Researcher: A phenylalanine sits on a helix at this binding site, beside a cluster of acidic residues. The target is a response regulatory domain-containing protein: MRSLKVLILEDNPFQLMVLHQMLNAFRIFDVLTAESVDCARESLLRRGAIDVAICDLYMEGASGQELIRELALERKAAALIILSAAAPPVVERAARVARSQGLRVLGCLSKPVTIGALGQLLGAFELQQISADGANAD

The starting design is a 73-residue minibinder: MKISNKEIKKLMLEALDEMKKALKKEYGDGGKEFRAIIKEFEKAIKSGDDIDEDAIEAFLAFVELFEVKLKLR

Here is the predicted structure of the unmutated complex.
């Protein structure tokens, strides 16, 4: 079983540090952190495609939706987790938009994030990868 | 929430001190990644600026992660 490559887009450095350590608790060490959409773009250009993006919807200066659109169009991520303090209907709309753009949305995480909620979404991704037929390898 | 930012900072510092004690007990001088996060929170609290809601949410996530990872009793 290979290690997942995960990108975290979040403009709050405390959230980034904590999410990074949550991923490490799941033995995910190939982690790209970005405090802005521009930083995320640069990382993706240098490192290539990732398995899972965790994107905060609302950030200073730019919305996470800009990166989500680019991930879908350029096929730079296999799956998306949406991170937000926003109300559930807003988050659900963003998930529907991302899916309409062809991106797999594993789910949404409310802040404050719990390790259990994150683990459920990551587990769902790994089950999809294991259960996929060879003819439908993503 | 009606708790003042000063009271929130005080509670955060108390929790961070308990975390440092737990890390010392479990890992001696180890646990450097958690210690780095603790230091960054301490720095922000001691700066005199208010702690914003996003940082409080990150702190709550950190407490939960810390408890799960160390299985505090």
């Amino acid at each position: 079983m290979r290690s997942l490559k995960v990108l975290i887009l979040e403009d709050n450095p405390f959230q980034l540090m904590v999410l990074h350590q949550m991923l490490n608790a799941f033995r995910i060490f190939d982690v790209l952190t970005a405090e802005s959409v521009d930083c995320a773009r640069e990382s993706l250009l240098r490192r290539g495609a990732i398995d899972v993006a965790i994107c905060d919807l609302y950030m200073e200066g730019a919305s996470g939706q800009e990166l989500i659109r680019e991930l879908a169009l350029e096929r730079k991520a296999a799956a998306l987790i949406i991170l937000s303090a926003a109300a559930p209907p807003v988050v659900e709309r963003a998930a529907r938009v991302a899916r309409s753009q062809g991106l797999r949305v594993l789910g949404c995480l409310s802040k404050p994030v719990t390790i259990g909620a994150l683990g459920q979404l990551l587990g769902a991704f790994e089950l999809q990868q294991i259960s996929a037929d060879g003819a439908n390898a993503d | 929430m009606k708790i003042s930012n000063k009271e929130i900072k005080k509670l955060m510092l108390e929790a961070l001190d308990e975390m440092k004690k737990a890390l010392k007990k479990e890992y001696g001088d180890g646990g450097k990644e958690f210690r780095a996060i603790i230091k960054e929170f301490e720095k922000a609290i001691k700066s005199g600026d208010d702690i914003d809601e996003d940082a409080i949410e990150a702190f709550l996530a950190f407490v939960e992660l810390f408890e799960v990872k160390l299985k505090l009793r």

Modeller: All structures and outcomes here are computed and would need experimental confirmation. Mutated residues are always the binder's, and the partners they touch are the target's. The binder docks through its second and third helices.

Researcher: The first round changes isoleucine 37 to methionine and glutamate 40 to aspartate, on the second helix. Both original residues touch Met17, and Glu40 also meets Phe14. Does this improve or worsen predicted binding?

Modeller: It worsens it greatly. Met37 adds Val18 and Gln21, but Asp40 hardly reaches its partners, and other binder contacts with Gln21 and Phe14 disappear. The helix may sit less snugly.

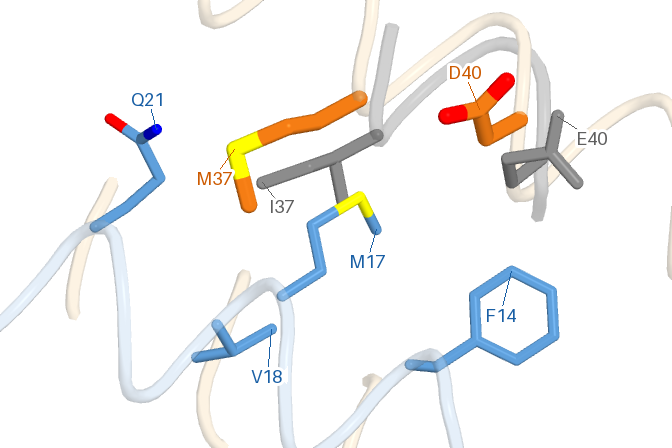
Isoleucine 37 to methionine and glutamate 40 to aspartate (old gray, new orange), with target Phe14, Met17, Val18 and Gln21 in blue. Dashes in these pictures mark polar contacts in a single prediction; only those that persist from model to model count as bonds in the text.

Researcher: On the third helix, Glu57 lies against Lys111 and Pro112, and Val68 against Ile115. Do glutamate 57 to aspartate and valine 68 to tyrosine leave binding intact?

Modeller: Yes, and predicted binding improves, making this the current lead. The partners are unchanged. Tyrosine may cover Ile115 better, though either mutation could be responsible.

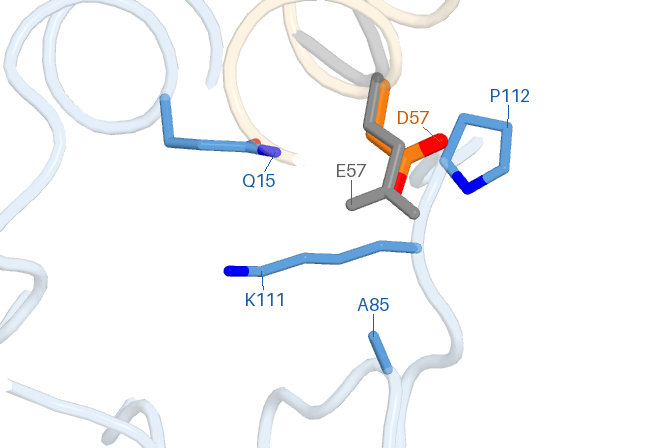
Glutamate 57 to aspartate, near target Lys111 and Pro112.

Researcher: Next to Asp57, the binder's Ala58 touches Phe14 and Gln15. Is complex formation favoured by aspartate 57 to asparagine with alanine 58 to glutamine?

Modeller: It is strongly disfavoured in the prediction, with no reliable placement. Glutamine may overfill alanine's space, while asparagine removes a charge near target Lys111.

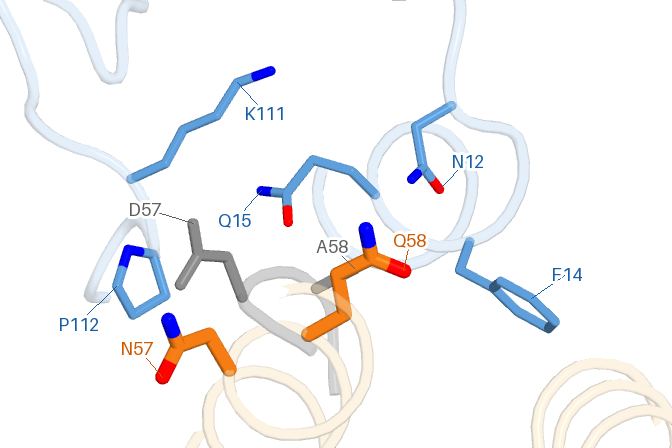
Aspartate 57 to asparagine and alanine 58 to glutamine, near target Phe14, Gln15 and Lys111.

Researcher: Asp54 hydrogen-bonds to Asn12 and pairs with Lys111, close to the target's Glu10, Asp11 and Asp56. Glu64 touches Thr114 and Ile115, hydrogen-bonding to the latter's backbone. Would aspartate 54 to serine with glutamate 64 to aspartate be a step backward?

Modeller: More like standing still, as modelled, so the current lead stays. Both those hydrogen bonds survive. Losing the salt bridge may be offset by less repulsion from the acids.

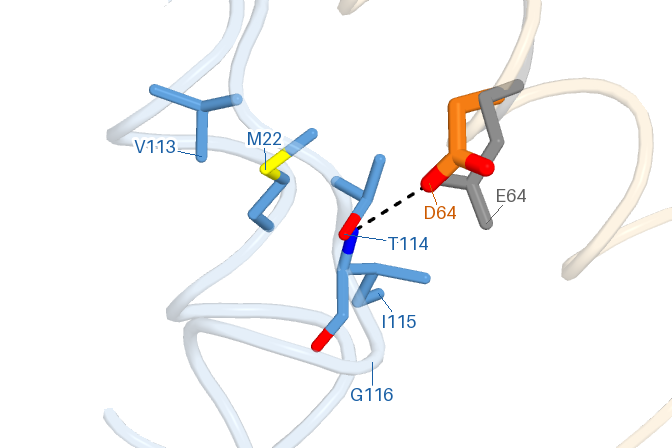
Glutamate 64 to aspartate, near target Thr114 and Ile115.

Researcher: Beside Glu64, the binder's Leu65 rests on Gln21 and Met22. Do glutamate 64 to leucine and leucine 65 to methionine help or hurt?

Modeller: They hurt predicted binding badly, leaving the docking uncertain. Leucine's side chain cannot hydrogen-bond to the target backbone, which may contribute.

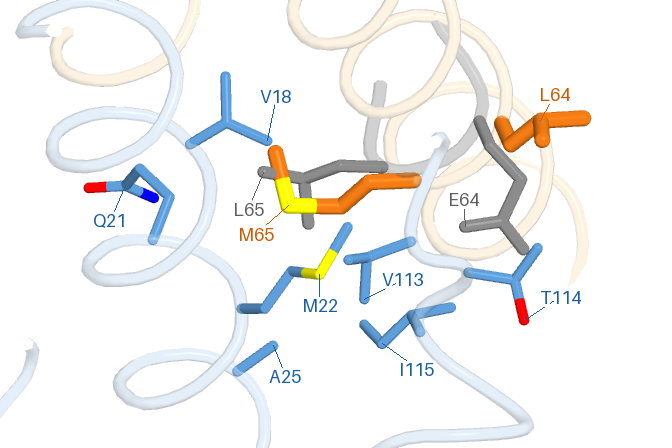
Glutamate 64 to leucine and leucine 65 to methionine, near target Met22 and Ile115.

Researcher: Phe41 meets Phe14, and Tyr68 meets Ile115. Does binding survive phenylalanine 41 to glutamine with tyrosine 68 to asparagine?

Modeller: No, it is predicted to suffer severely. No dependable complex emerges, plausibly because polar amides cover those hydrophobic partners poorly.

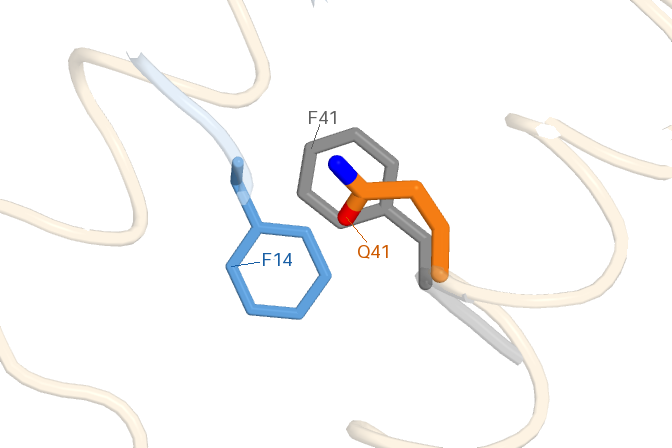
Phenylalanine 41 to glutamine, overlaid on the earlier pose beside target Phe14.

Researcher: Ile37 touches Met17, while Ala61 grazes Val18, Met22, Pro112 and Val113. Is the complex favoured by isoleucine 37 to methionine with alanine 61 to valine?

Modeller: It is computed to be heavily disfavoured, without a trustworthy arrangement. Branched valine may crowd that recess, but Met37 also features in an earlier setback.

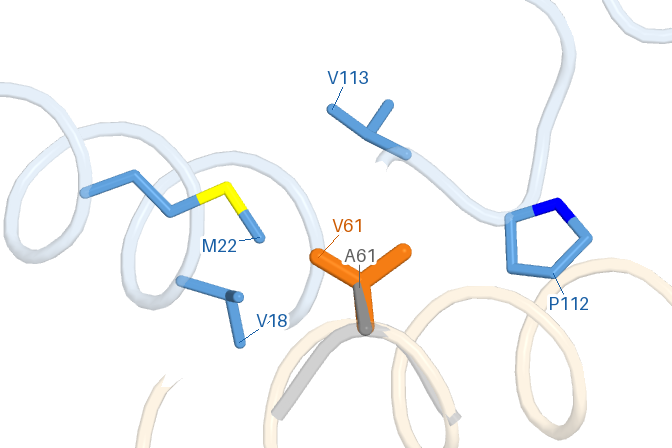
Alanine 61 to valine, overlaid on the earlier pose near target Val18, Met22 and Val113.

Researcher: Would alanine 61 to serine, in that same recess, be a step backward alongside lysine 69 to leucine? Lys69 only brushes Ala25.

Modeller: No, a predicted step forward, and both join the current lead. Ser61 hydrogen-bonds to Val113's backbone, binder Asp54 gains a bond to Gln15, and Leu69 remains peripheral. The small hydroxyl seems the likelier contributor, though it is not isolated.

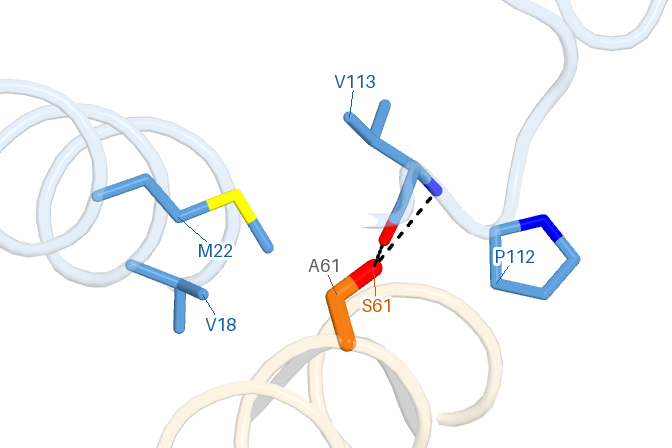
Alanine 61 to serine, near target Pro112 and Val113.

Researcher: Asp57 lies against Lys111 and Pro112, and Tyr68 against Ile115. Do aspartate 57 to proline and tyrosine 68 to arginine improve or worsen binding?

Modeller: They worsen it sharply in the prediction, and the binder has no clear placement. Proline may distort the helix, while arginine puts charge against a hydrophobic partner.

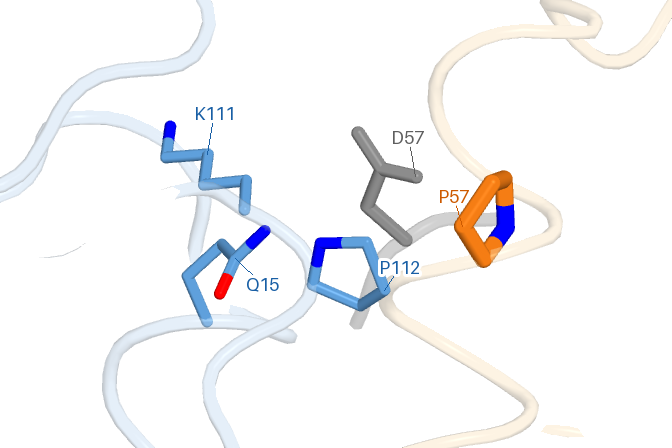
Aspartate 57 to proline, overlaid on the earlier pose near target Lys111 and Pro112.

Researcher: Glu40 now touches Met17. Does glutamate 40 to arginine, with tyrosine 68 to valine over Ile115, leave binding intact?

Modeller: No, it impairs modelled binding. Arg40 adds Phe14 and Val68 keeps Ile115, so the contacts alone don't explain it.

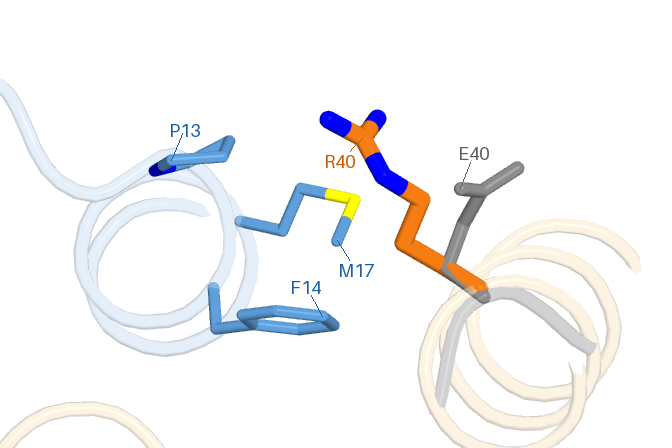
Glutamate 40 to arginine, near target Phe14 and Met17.

Researcher: Ala44 touches Phe14, and Leu60 touches Pro112. Is complex formation favoured by alanine 44 to lysine with leucine 60 to lysine?

Modeller: It is predicted to be about unaffected, so neither is kept. Both contacts persist, perhaps because lysine's hydrocarbon stem packs while its charge stays in water.

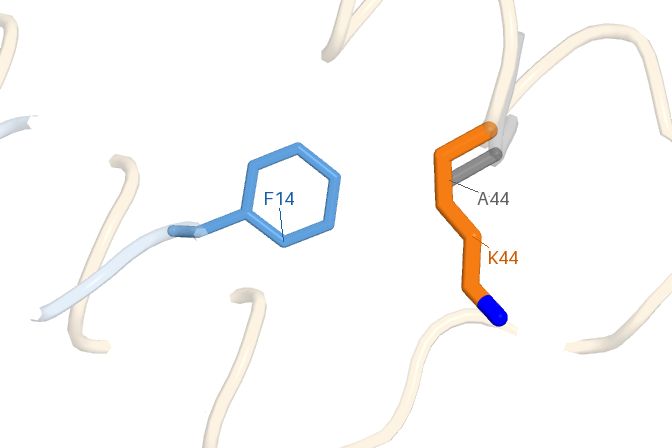
Alanine 44 to lysine, beside target Phe14.

Researcher: Would isoleucine 37 to methionine, over Met17, and aspartate 57 to tyrosine, over Lys111 and Pro112, set the binder back?

Modeller: Yes, expected binding worsens. Met37 adds Val18 and Gln21, and Tyr57 adds Ala85, but binder Asp54 loses its hydrogen bond to Asn12 and a backbone one with Gln15. The new bulk may displace that polar anchor.

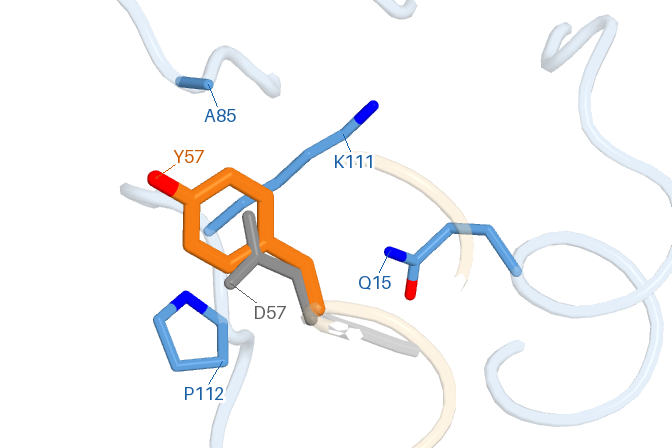
Aspartate 57 to tyrosine, near target Ala85, Lys111 and Pro112.

Researcher: Ile37 rests on Met17, and Leu65 on Gln21 and Met22. Is binding better or worse with isoleucine 37 to leucine and leucine 65 to serine?

Modeller: Far worse, as computed, with no convincing docking. Serine probably leaves target Met22 poorly covered, although Leu37 may contribute.

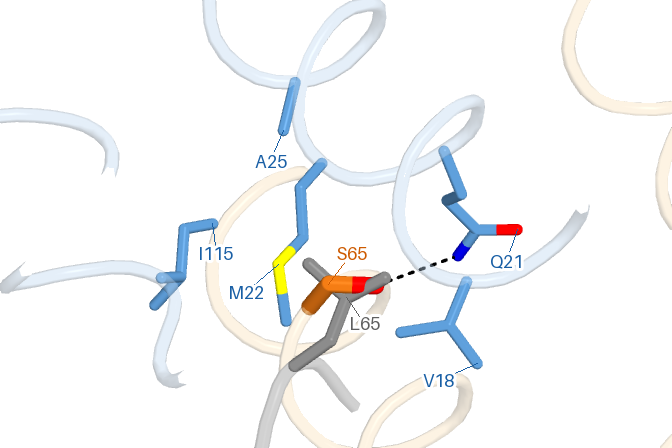
Leucine 65 to serine, near target Gln21 and Met22.

Researcher: Phe41 meets Phe14, while Leu69 skims Ala25. Does binding withstand phenylalanine 41 to glutamate with leucine 69 to threonine?

Modeller: No, predicted binding falls steeply, and the pose is unresolved. Placing a charge against the target's aromatic ring is the likelier cost.

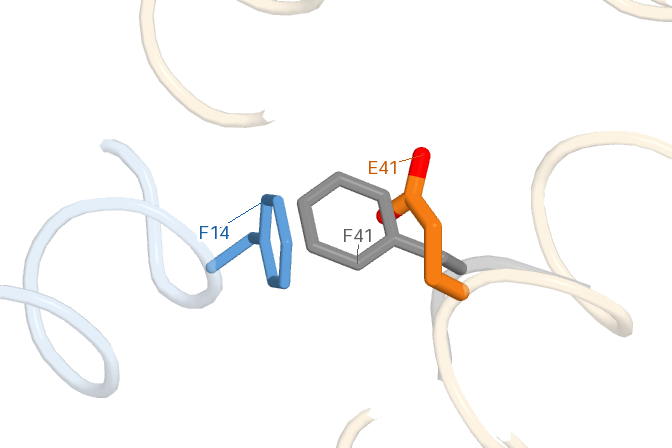
Phenylalanine 41 to glutamate, beside target Phe14.

Researcher: Arg35 has no lasting target contact, while Asp54 engages Asn12, Gln15 and Lys111. Do arginine 35 to isoleucine and aspartate 54 to serine favour the complex?

Modeller: They strongly disfavour it in the prediction. Ser54 keeps only the Asn12 bond, and Ile35 finds no steady partner. Since Ser54 is tolerated in an earlier round, the cause could be Ile35 or the changed background.

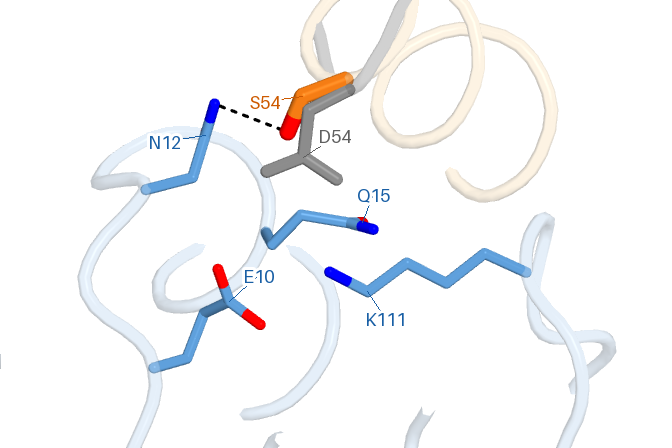
Aspartate 54 to serine, near target Asn12, Gln15 and Lys111.

Researcher: Ala44 and Ala55 both touch Phe14. Would alanine 44 to leucine with alanine 55 to methionine lose ground?

Modeller: No, predicted binding holds about level, and the current lead stays. Both still touch Phe14, but binder Asp54 loses its bonds to Gln15, possibly cancelling any packing gain.

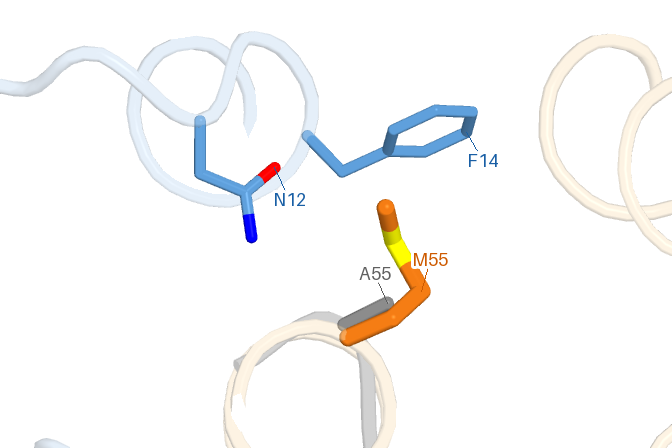
Alanine 55 to methionine, near target Asn12 and Phe14.

Researcher: Glu64 bonds to Ile115's backbone, and Tyr68 leans on that same residue. Do glutamate 64 to lysine and tyrosine 68 to phenylalanine strengthen or weaken binding?

Modeller: They weaken it, as modelled. Phe68 retains Ile115, whereas Lys64 makes no stable contact, suggesting that the lost hydrogen bond matters.

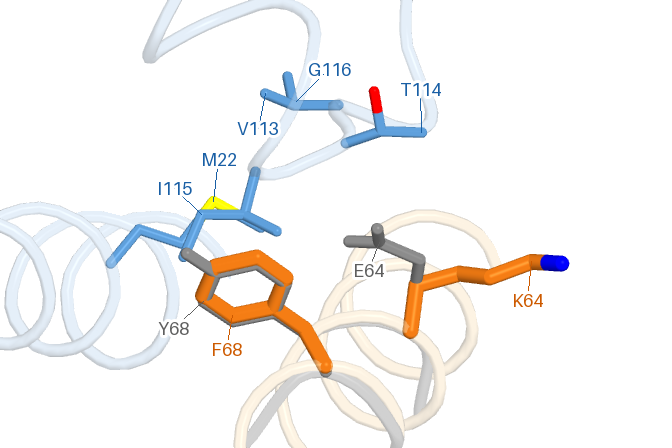
Glutamate 64 to lysine and tyrosine 68 to phenylalanine, near target Thr114 and Ile115.

Researcher: Phe41 covers Phe14, and Phe62 covers Val18. Do phenylalanine 41 to isoleucine and phenylalanine 62 to valine preserve binding?

Modeller: No, the predicted loss is large, with no reliable complex. Smaller hydrophobic side chains may underfill the interface or the binder's own core.

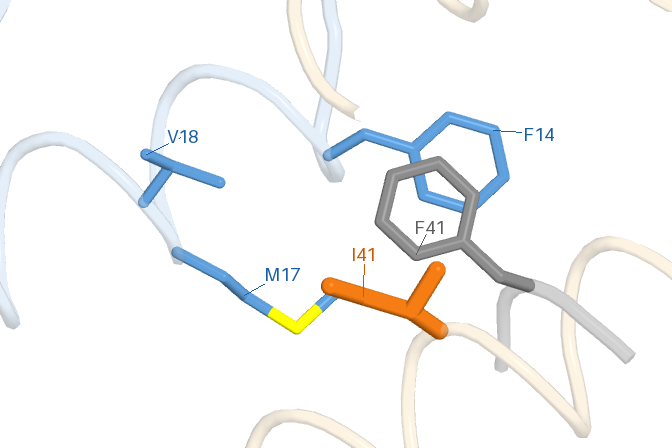
Phenylalanine 41 to isoleucine, near target Phe14, Met17 and Val18.

Researcher: Which design comes out best overall?

Modeller: The one combining glutamate 57 to aspartate, alanine 61 to serine, valine 68 to tyrosine and lysine 69 to leucine. Its interface is confidently modelled, and its predicted binding far exceeds the start's: MKISNKEIKKLMLEALDEMKKALKKEYGDGGKEFRAIIKEFEKAIKSGDDIDEDAIDAFLSFVELFEYLLKLR

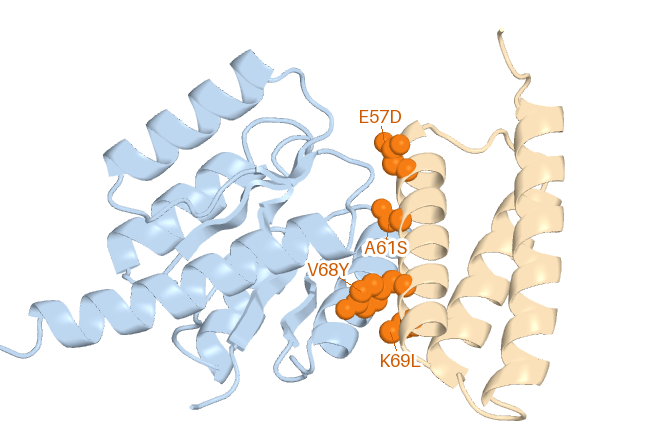
The final complex, with the target pale blue, the binder pale orange and the changed side chains as orange spheres.

Researcher: What does this target want from a binder?

Modeller: The mutations come in pairs, so individual preferences are inferred. Against the target helix bearing Phe14, Met17, Val18 and Met22, the predictions favour a substantial hydrophobic face: binder Ile37, Phe41, Phe62 and Leu65, with a small Ala58.

Along target Lys111 to Ile115, they favour binder Asp57 near the lysine, Ser61 and an acid at 64 bonding to the backbone, and Tyr68 over the isoleucine. Binder Asp54 is worth retaining for its polar network, while positions 44, 55 and 60 appear more tolerant.

They argue against methionine at binder position 37, bulk or proline at 57, enlarging 58, branching at 61, and polar or smaller replacements at 41 and 65.